The target was glycine cleavage system H protein from Synechococcus sp.

Target sequence: MALTFPAELRYADSHEYAGPSDEGIKVGISAFAVDQLGDIVFVELPEVGASIEKGSSFGTVESVKAVEEMYAPVSGTVVAANQAVIDTPELLQNDPYQEGWLLKITPADPSQMEQLMDATSYSAKVEGGS

Starting binder sequence: SEAERRARRLVELFIRYSEKYYERVRREGVTPESKRAFKNYVEKSLRLVDRILRELPPRIYREHRDRAVRAAEKLIRDKLAQ

Computed backbone of the complex, before any changes:
Amino acid sequence: MALTFPAELRYADSHEYAGPSDEGIKVGISAFAVDQLGDIVFVELPEVGASIEKGSSFGTVESVKAVEEMYAPVSGTVVAANQAVIDTPELLQNDPYQEGWLLKITPADPSQMEQLMDATSYSAKVEGGS
Amino acid sequence: SEAERRARRLVELFIRYSEKYYERVRREGVTPESKRAFKNYVEKSLRLVDRILRELPPRIYREHRDRAVRAAEKLIRDKLAQ
């Protein structure tokens, strides 16, 4: 089964995404990352108002297989954290892009989006990588 | 041990997120529906934690499973008895 990677999002090497939303920049993890994790048990996210720095951990995902840190794809201030995912982690498993977004942030440096991969480049990397 | 550290972390996360869930229930309104949702959250989370714990050495599994079960019973009793 082919995984999907929405064209409007931009992707980090560590499998987080950033893209437009109704309230700043939407941040989450890609369908590839979710597929690698398996059943997700806990998602830890920062509080609203927290600052996150590109490349630094902003939270963790605890799954049956592993604990993985999630790294900020761009710097900014958290304006929303998805409580529905915290309460019901399978929302992230089922749809990491619509119901399974993790943060919405006000970006500190919008130009950092240009440093991320577009969907075509990211897809080639994860489907062709080894 | 790494297994012991993971087991302790899982039980701590379980307790912490269950308590945070209930804190929101208190703030937003304690109703029969929100109490049931909280109980369901605790029971679901316990089942998921148990799935991870079963993969650990038997002594660690039994010890931390028992801790998680006691914590779940206490949470449900203490929060839903009101």

All structures and binding effects were computed rather than measured, and may be mistaken.

## Trial 1

Changing the binder's R to F at position 16 and K to I at position 20 gave a large predicted loss. These helix 1 residues had formed salt bridges with target E44 and E47, respectively. The variant had no reliable pose, plausibly because hydrophobic side chains could not pair with those carboxylates.

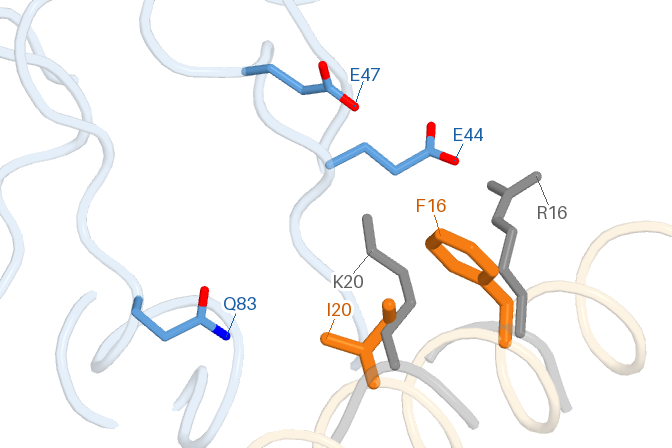
R to F at position 16 and K to I at position 20 near target E44, E47 and Q83, with old side chains gray, new ones orange and target residues blue. These views use one predicted model apiece and draw its polar contacts as dashes; the text goes by what most predictions agree on, which may be fewer bonds.

## Trial 2

The calculation favored E to R at position 28 with L to Y at position 56, and this variant became the parent sequence. In helix 1, E28 had made no lasting contact, whereas R28 formed a salt bridge with target E47 and a hydrogen bond to Q83. That charge pairing was a likely contributor, since loop position 56 stayed unengaged. The pose also shifted: binder L13 and Y17 gained contacts with target E62, while binder R6 lost E62 and S63, and R9 lost E44.

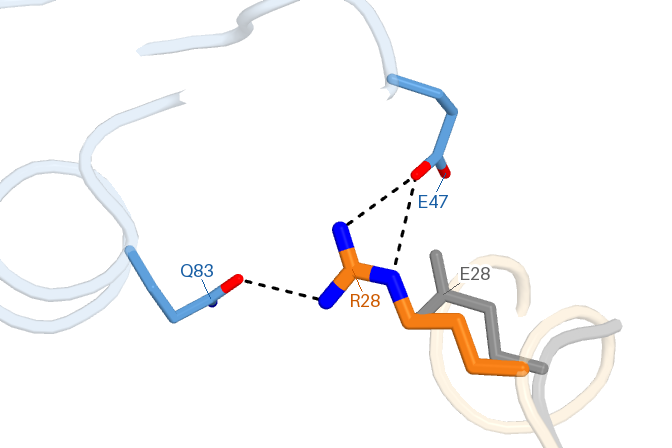
E to R at position 28 near target E47 and Q83, with the old binder superposed on the new pose.

## Trial 3

With R to H at position 16 and R to A at position 24, predicted affinity decreased sharply. In the shifted pose, binder R16 had paired with target E62, while R24 only grazed E47 and I86. No dependable pose remained, perhaps because the shorter, mostly neutral histidine could not sustain the salt bridge.

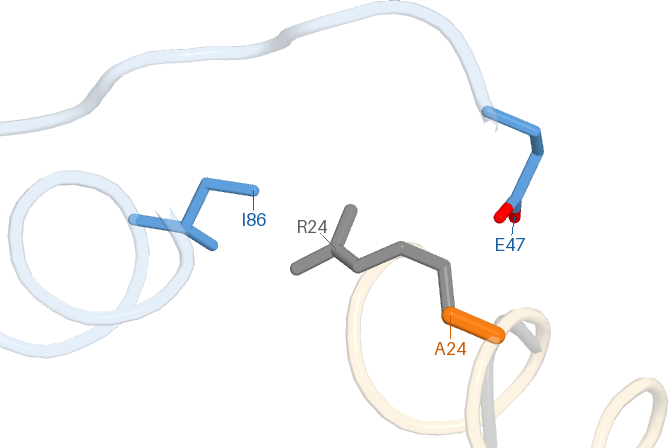
R to A at position 24, superposed on the parent pose near target E47 and I86.

## Trial 4

F to L at position 14 and Y to M at position 17 were predicted to weaken binding greatly. Position 14 brushed target F42 before and after. Binder Y17 had packed against F42 and E62 and hydrogen-bonded to E62; methionine kept only the F42 contact, suggesting that the phenol's reach to E62 mattered.

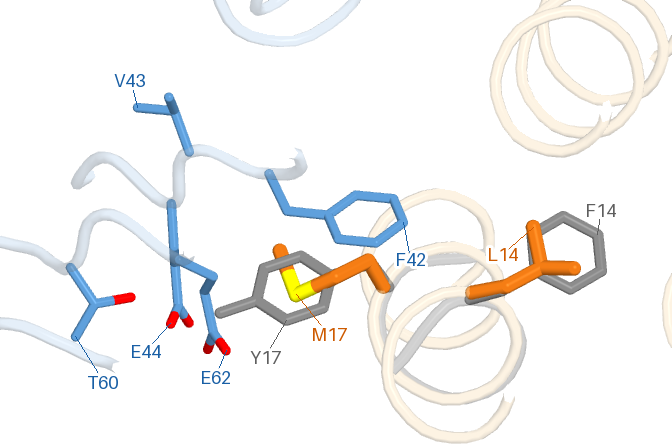
Y to M at position 17 and F to L at position 14 near target F42, E44 and E62.

## Trial 5

Three changes, Y to R at position 21, L to I at position 48 and I to L at position 52, were strongly disfavored by the calculation. Binder Y21 had rested on target I86 and D87, hydrogen-bonding to D87. In helix 2, L48 and I52 had covered target V41 and V64. Losing the ring or reshaping the aliphatic contacts could explain the lack of a trustworthy pose.

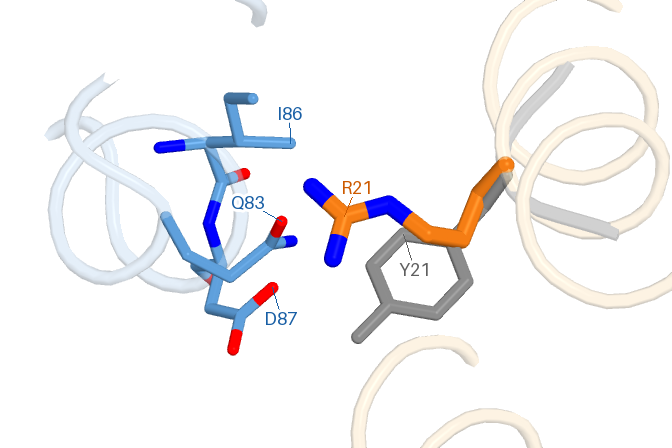
Y to R at position 21, superposed on the parent pose near target I86 and D87.

## Trial 6

For Y to K at position 17 with H to L at position 64, the predicted effect was strongly negative, and the pose was uncertain. Binder H64, in helix 3, had made no stable contact. Lysine at 17 was therefore the likelier cause: although complementary to target E62 in charge, it offered no ring to pack against F42.

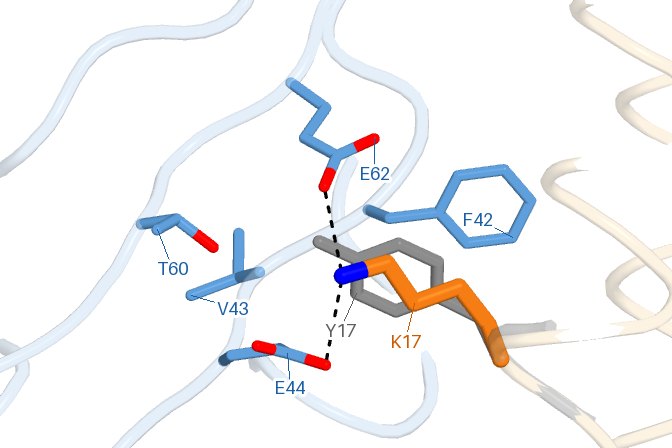
Y to K at position 17 near target F42, E44 and E62.

## Trial 7

K to R at position 20, R to Y at position 28 and Y to F at position 41 produced a large predicted loss. Binder K20 had paired with target E44, R28 with E47, and Y41 in helix 2 had packed against D87. Tyrosine at 28 could not form a salt bridge, but without a reliable pose the cause remained unassigned.

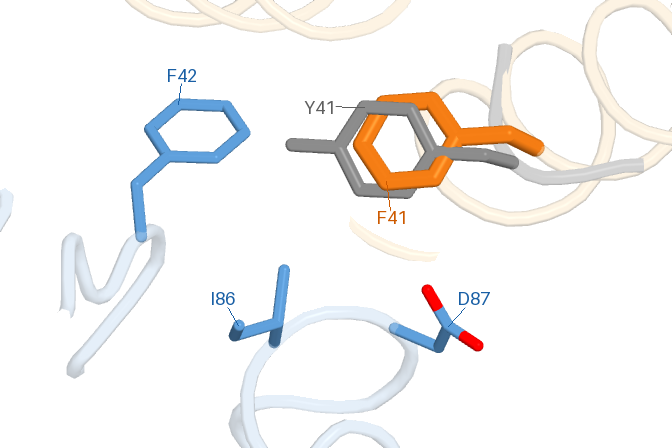
Y to F at position 41 near target F42, I86 and D87.

## Trial 8

Predicted affinity decreased steeply after K to R at position 20 and K to E at position 44, leaving no credible pose. Binder K44 had hydrogen-bonded to target T88, and glutamate there may have been repelled by target D87 and E90. Arginine at 20 kept its charge but might have fitted target E44 less well.

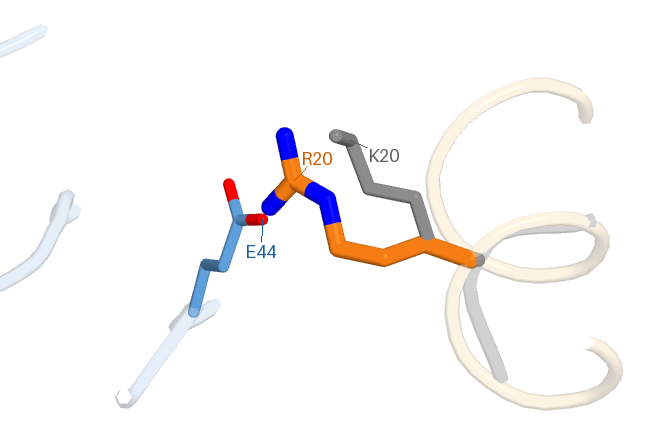
K to R at position 20, superposed on the parent pose near target E44.

## Trial 9

The calculation strongly disfavored Y to F at position 21, R to N at position 28 and S to A at position 45. These removed the hydroxyl that bonded to target D87 and the charge that paired with E47; binder S45 had only skimmed target F42. Either of the first two changes could explain the unresolved pose.

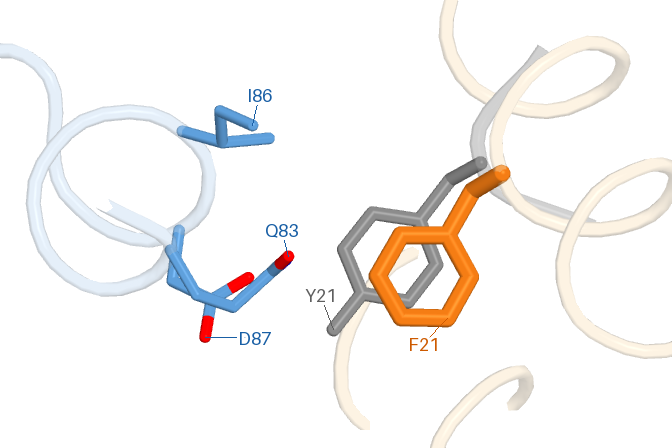
Y to F at position 21 near target Q83, I86 and D87.

## Trial 10

L to E at position 13 with Y to K at position 17 was predicted to weaken binding severely. Both original residues had packed against target F42 and E62. Placing charges over the phenylalanine, one of them an acid beside E62, probably explained why no convincing pose emerged.

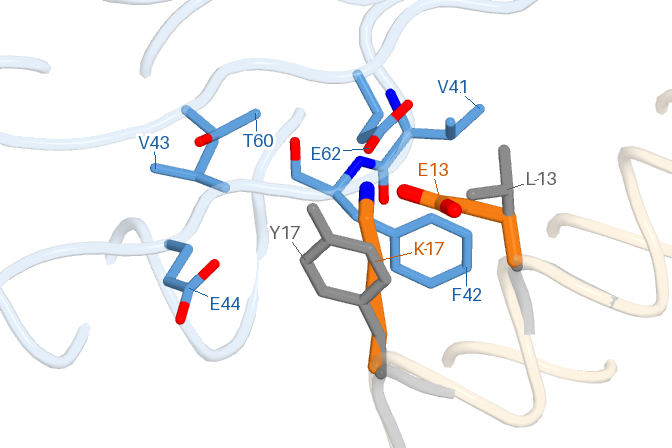
Y to K at position 17 and L to E at position 13, superposed on the parent pose near target F42 and E62.

## Trial 11

A large predicted loss followed R to L at position 24 and S to T at position 45. Binder R24 had lightly touched target E47 and I86, and S45 had grazed F42. Such marginal contacts did not explain the loss of a reliable pose, although removing a positive charge near E47 may have contributed.

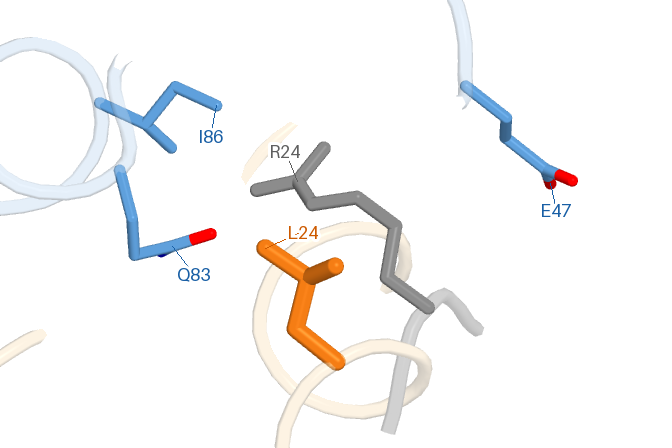
R to L at position 24 near target E47, Q83 and I86.

## Trial 12

R to I at position 6 and Y to F at position 41 gave a predicted gain, and both entered the parent sequence. R6 had lacked a stable partner, and I6 just reached target V64. Binder F41 kept the D87 contact and added packing against target F42, as did binder F14 and S45, while R24 gained a salt bridge with target E47. Closer packing around F42 was a plausible explanation, though neither change was tested alone.

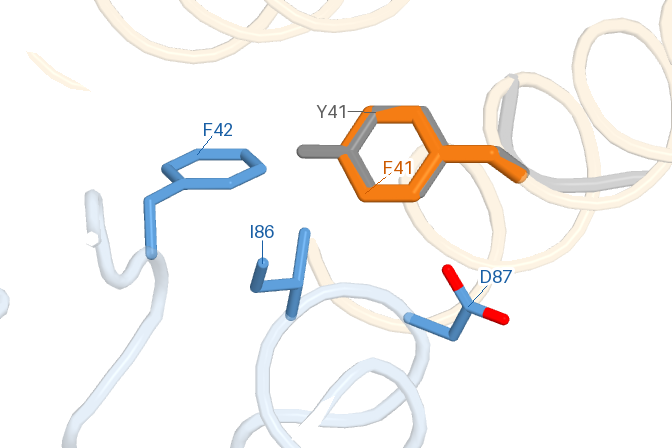
Y to F at position 41 near target F42, I86 and D87.

## Trial 13

The predicted effect of L to Y at position 13, K to E at position 44 and L to T at position 48 was strongly negative, with no dependable pose. Tyrosine may have crowded the space that binder L13 filled against target F42 and E62. Glutamate replaced the lysine bonded to target T88, and threonine offered target V41 less nonpolar surface than leucine had.

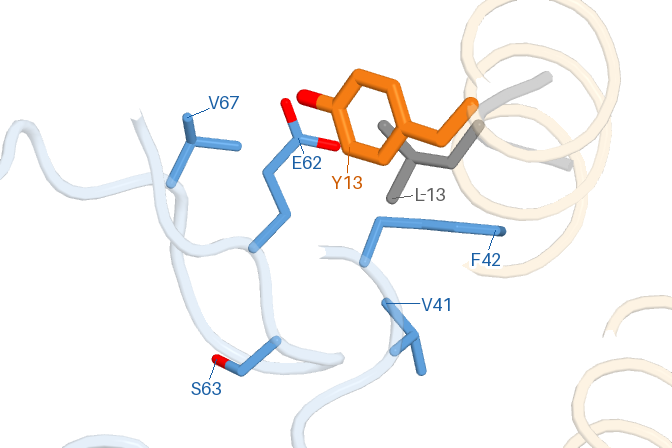
L to Y at position 13 near target V41, F42 and E62.

## Trial 14

R to G at position 9 and Y to F at position 17 were heavily disfavored by the calculation, which found no reliable pose. Binder R9 had formed a salt bridge with target E62 and hydrogen bonds to the backbone of S63, V64 and A66. Glycine could make none of these and might have destabilized helix 1, while phenylalanine lacked the hydroxyl that bonded to E62.

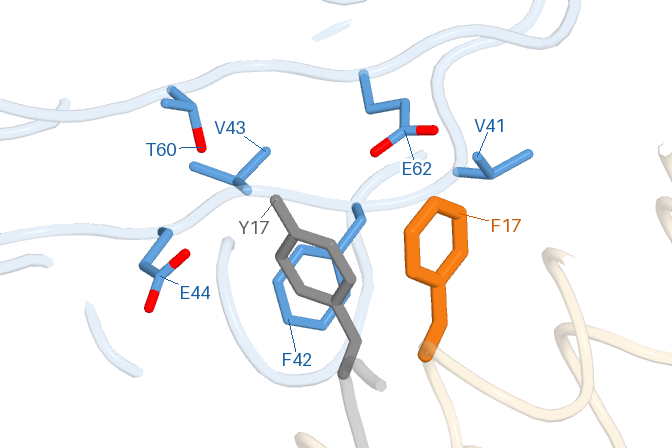
Y to F at position 17 near target F42, E44 and E62.

## Trial 15

With R to V at position 16, Y to R at position 21 and F to Y at position 41, predicted affinity decreased greatly. Valine lost the salt bridge with target E62. Binder R21 paired with target D87 but gave up packing against it and I86, and binder Y41 and F14 no longer packed against target F42. The new salt bridge apparently could not offset these losses.

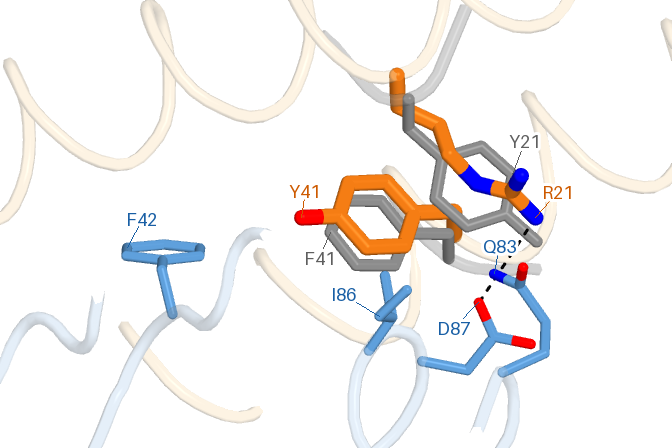
Y to R at position 21 and F to Y at position 41 near target F42, I86 and D87.

## Trial 16

Y to M at position 22 and A to G at position 81 left predicted affinity essentially unchanged, and the parent sequence was retained. Neither position, in helices 1 and 3 respectively, engaged the target before or after, consistent with this indifference.

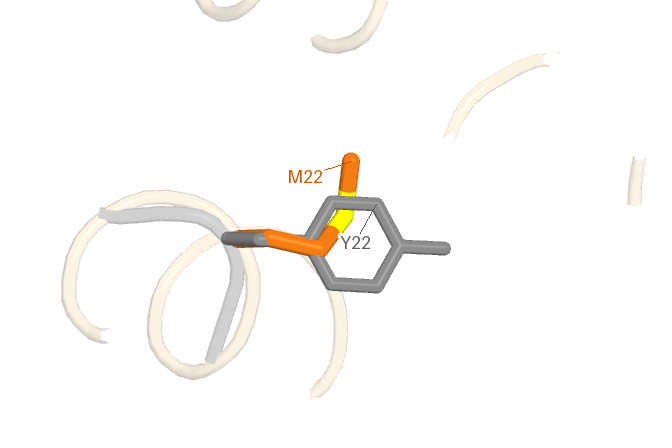
Y to M at position 22, with no target residue close enough to draw.

## Trial 17

F to L at position 14, K to R at position 20 and E to V at position 73 gave a large predicted loss. Binder L14 only brushed target F42, where phenylalanine had packed; R20 kept the salt bridge with target E44; and position 73 remained unengaged. Binder Y17 exchanged packing on target E44 for a hydrogen bond to T60, and R28 lost its bond to target Q83. These modest rearrangements did not explain the size of the loss.

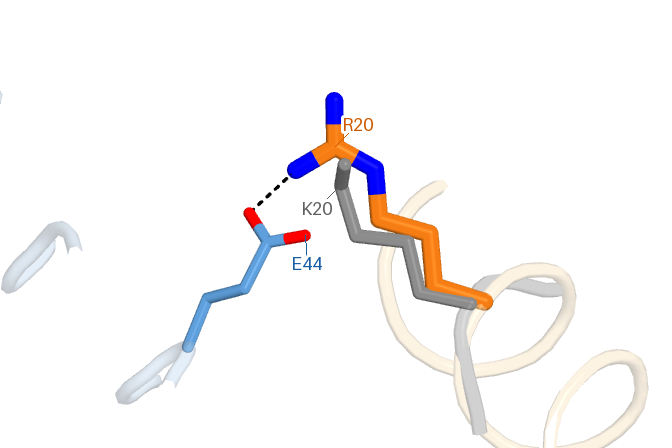
K to R at position 20 near target E44.

## Trial 18

The predicted effect of R to K at position 24 with K to G at position 44 was about neutral, so the parent sequence stood. Lysine barely reached target E47, and glycine lost the contacts with T88, while binder L48 gained packing against target E90. Neither original interaction appeared essential, suggesting that earlier losses involving E44 in the binder reflected its negative charge or the accompanying changes.

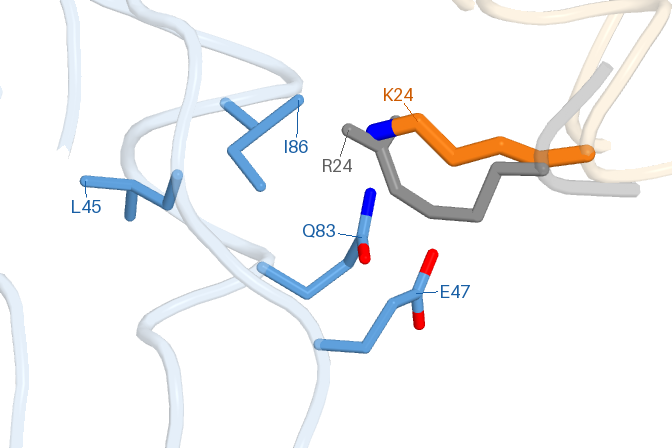
R to K at position 24 near target E47, Q83 and I86.

## Trial 19

F to L at position 14, R to A at position 36 and V to I at position 49 were predicted to strengthen binding, and all were kept. Binder L14 again only grazed target F42, and position 36 in helix 2 made no lasting contact. I49 packed against F42, which V49 in the parent sequence had not steadily reached. Its extra carbon may have compensated for the smaller residue at 14.

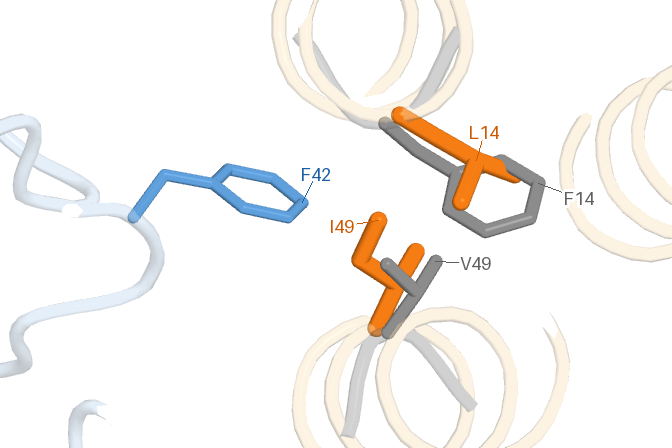
F to L at position 14 and V to I at position 49 near target F42.

## Final design

The best design overall combined the changes from trials 2, 12 and 19. It had a confidently modelled interface and a large predicted gain over the start.

Final binder sequence: SEAERIARRLVELLIRYSEKYYERVRRRGVTPESKAAFKNFVEKSLRLIDRILREYPPRIYREHRDRAVRAAEKLIRDKLAQ

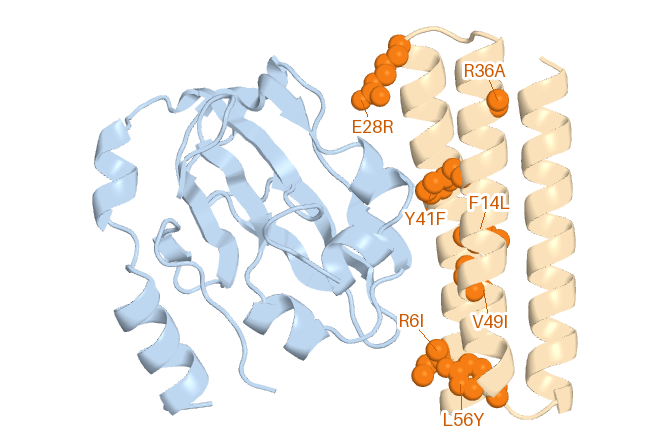
The final complex, with the target pale blue, the binder pale orange and side chains that differ from the start as orange spheres.

The predictions favored a nonpolar core bordered by positive charge, although changes always came in groups and individual roles were inferred. Target F42 was enclosed by binder L13, Y17, F41, S45 and I49, while binder L10 and L48 covered target V41, and I52 covered V64. Tyrosine suited positions 17 and 21, where it both packed and hydrogen-bonded to target E62 and D87, respectively.

Around this core, the calculation favored long basic side chains: binder R9 and R16 at target E62, K20 at E44, R27 and R28 at E47, and R51 at E90. Every variant that replaced Y17, Y21, L13 or R16, removed the positive charge at 9, 24 or 28, replaced K20 even with arginine, or placed glutamate at 44 was strongly disfavored, making these the changes to avoid.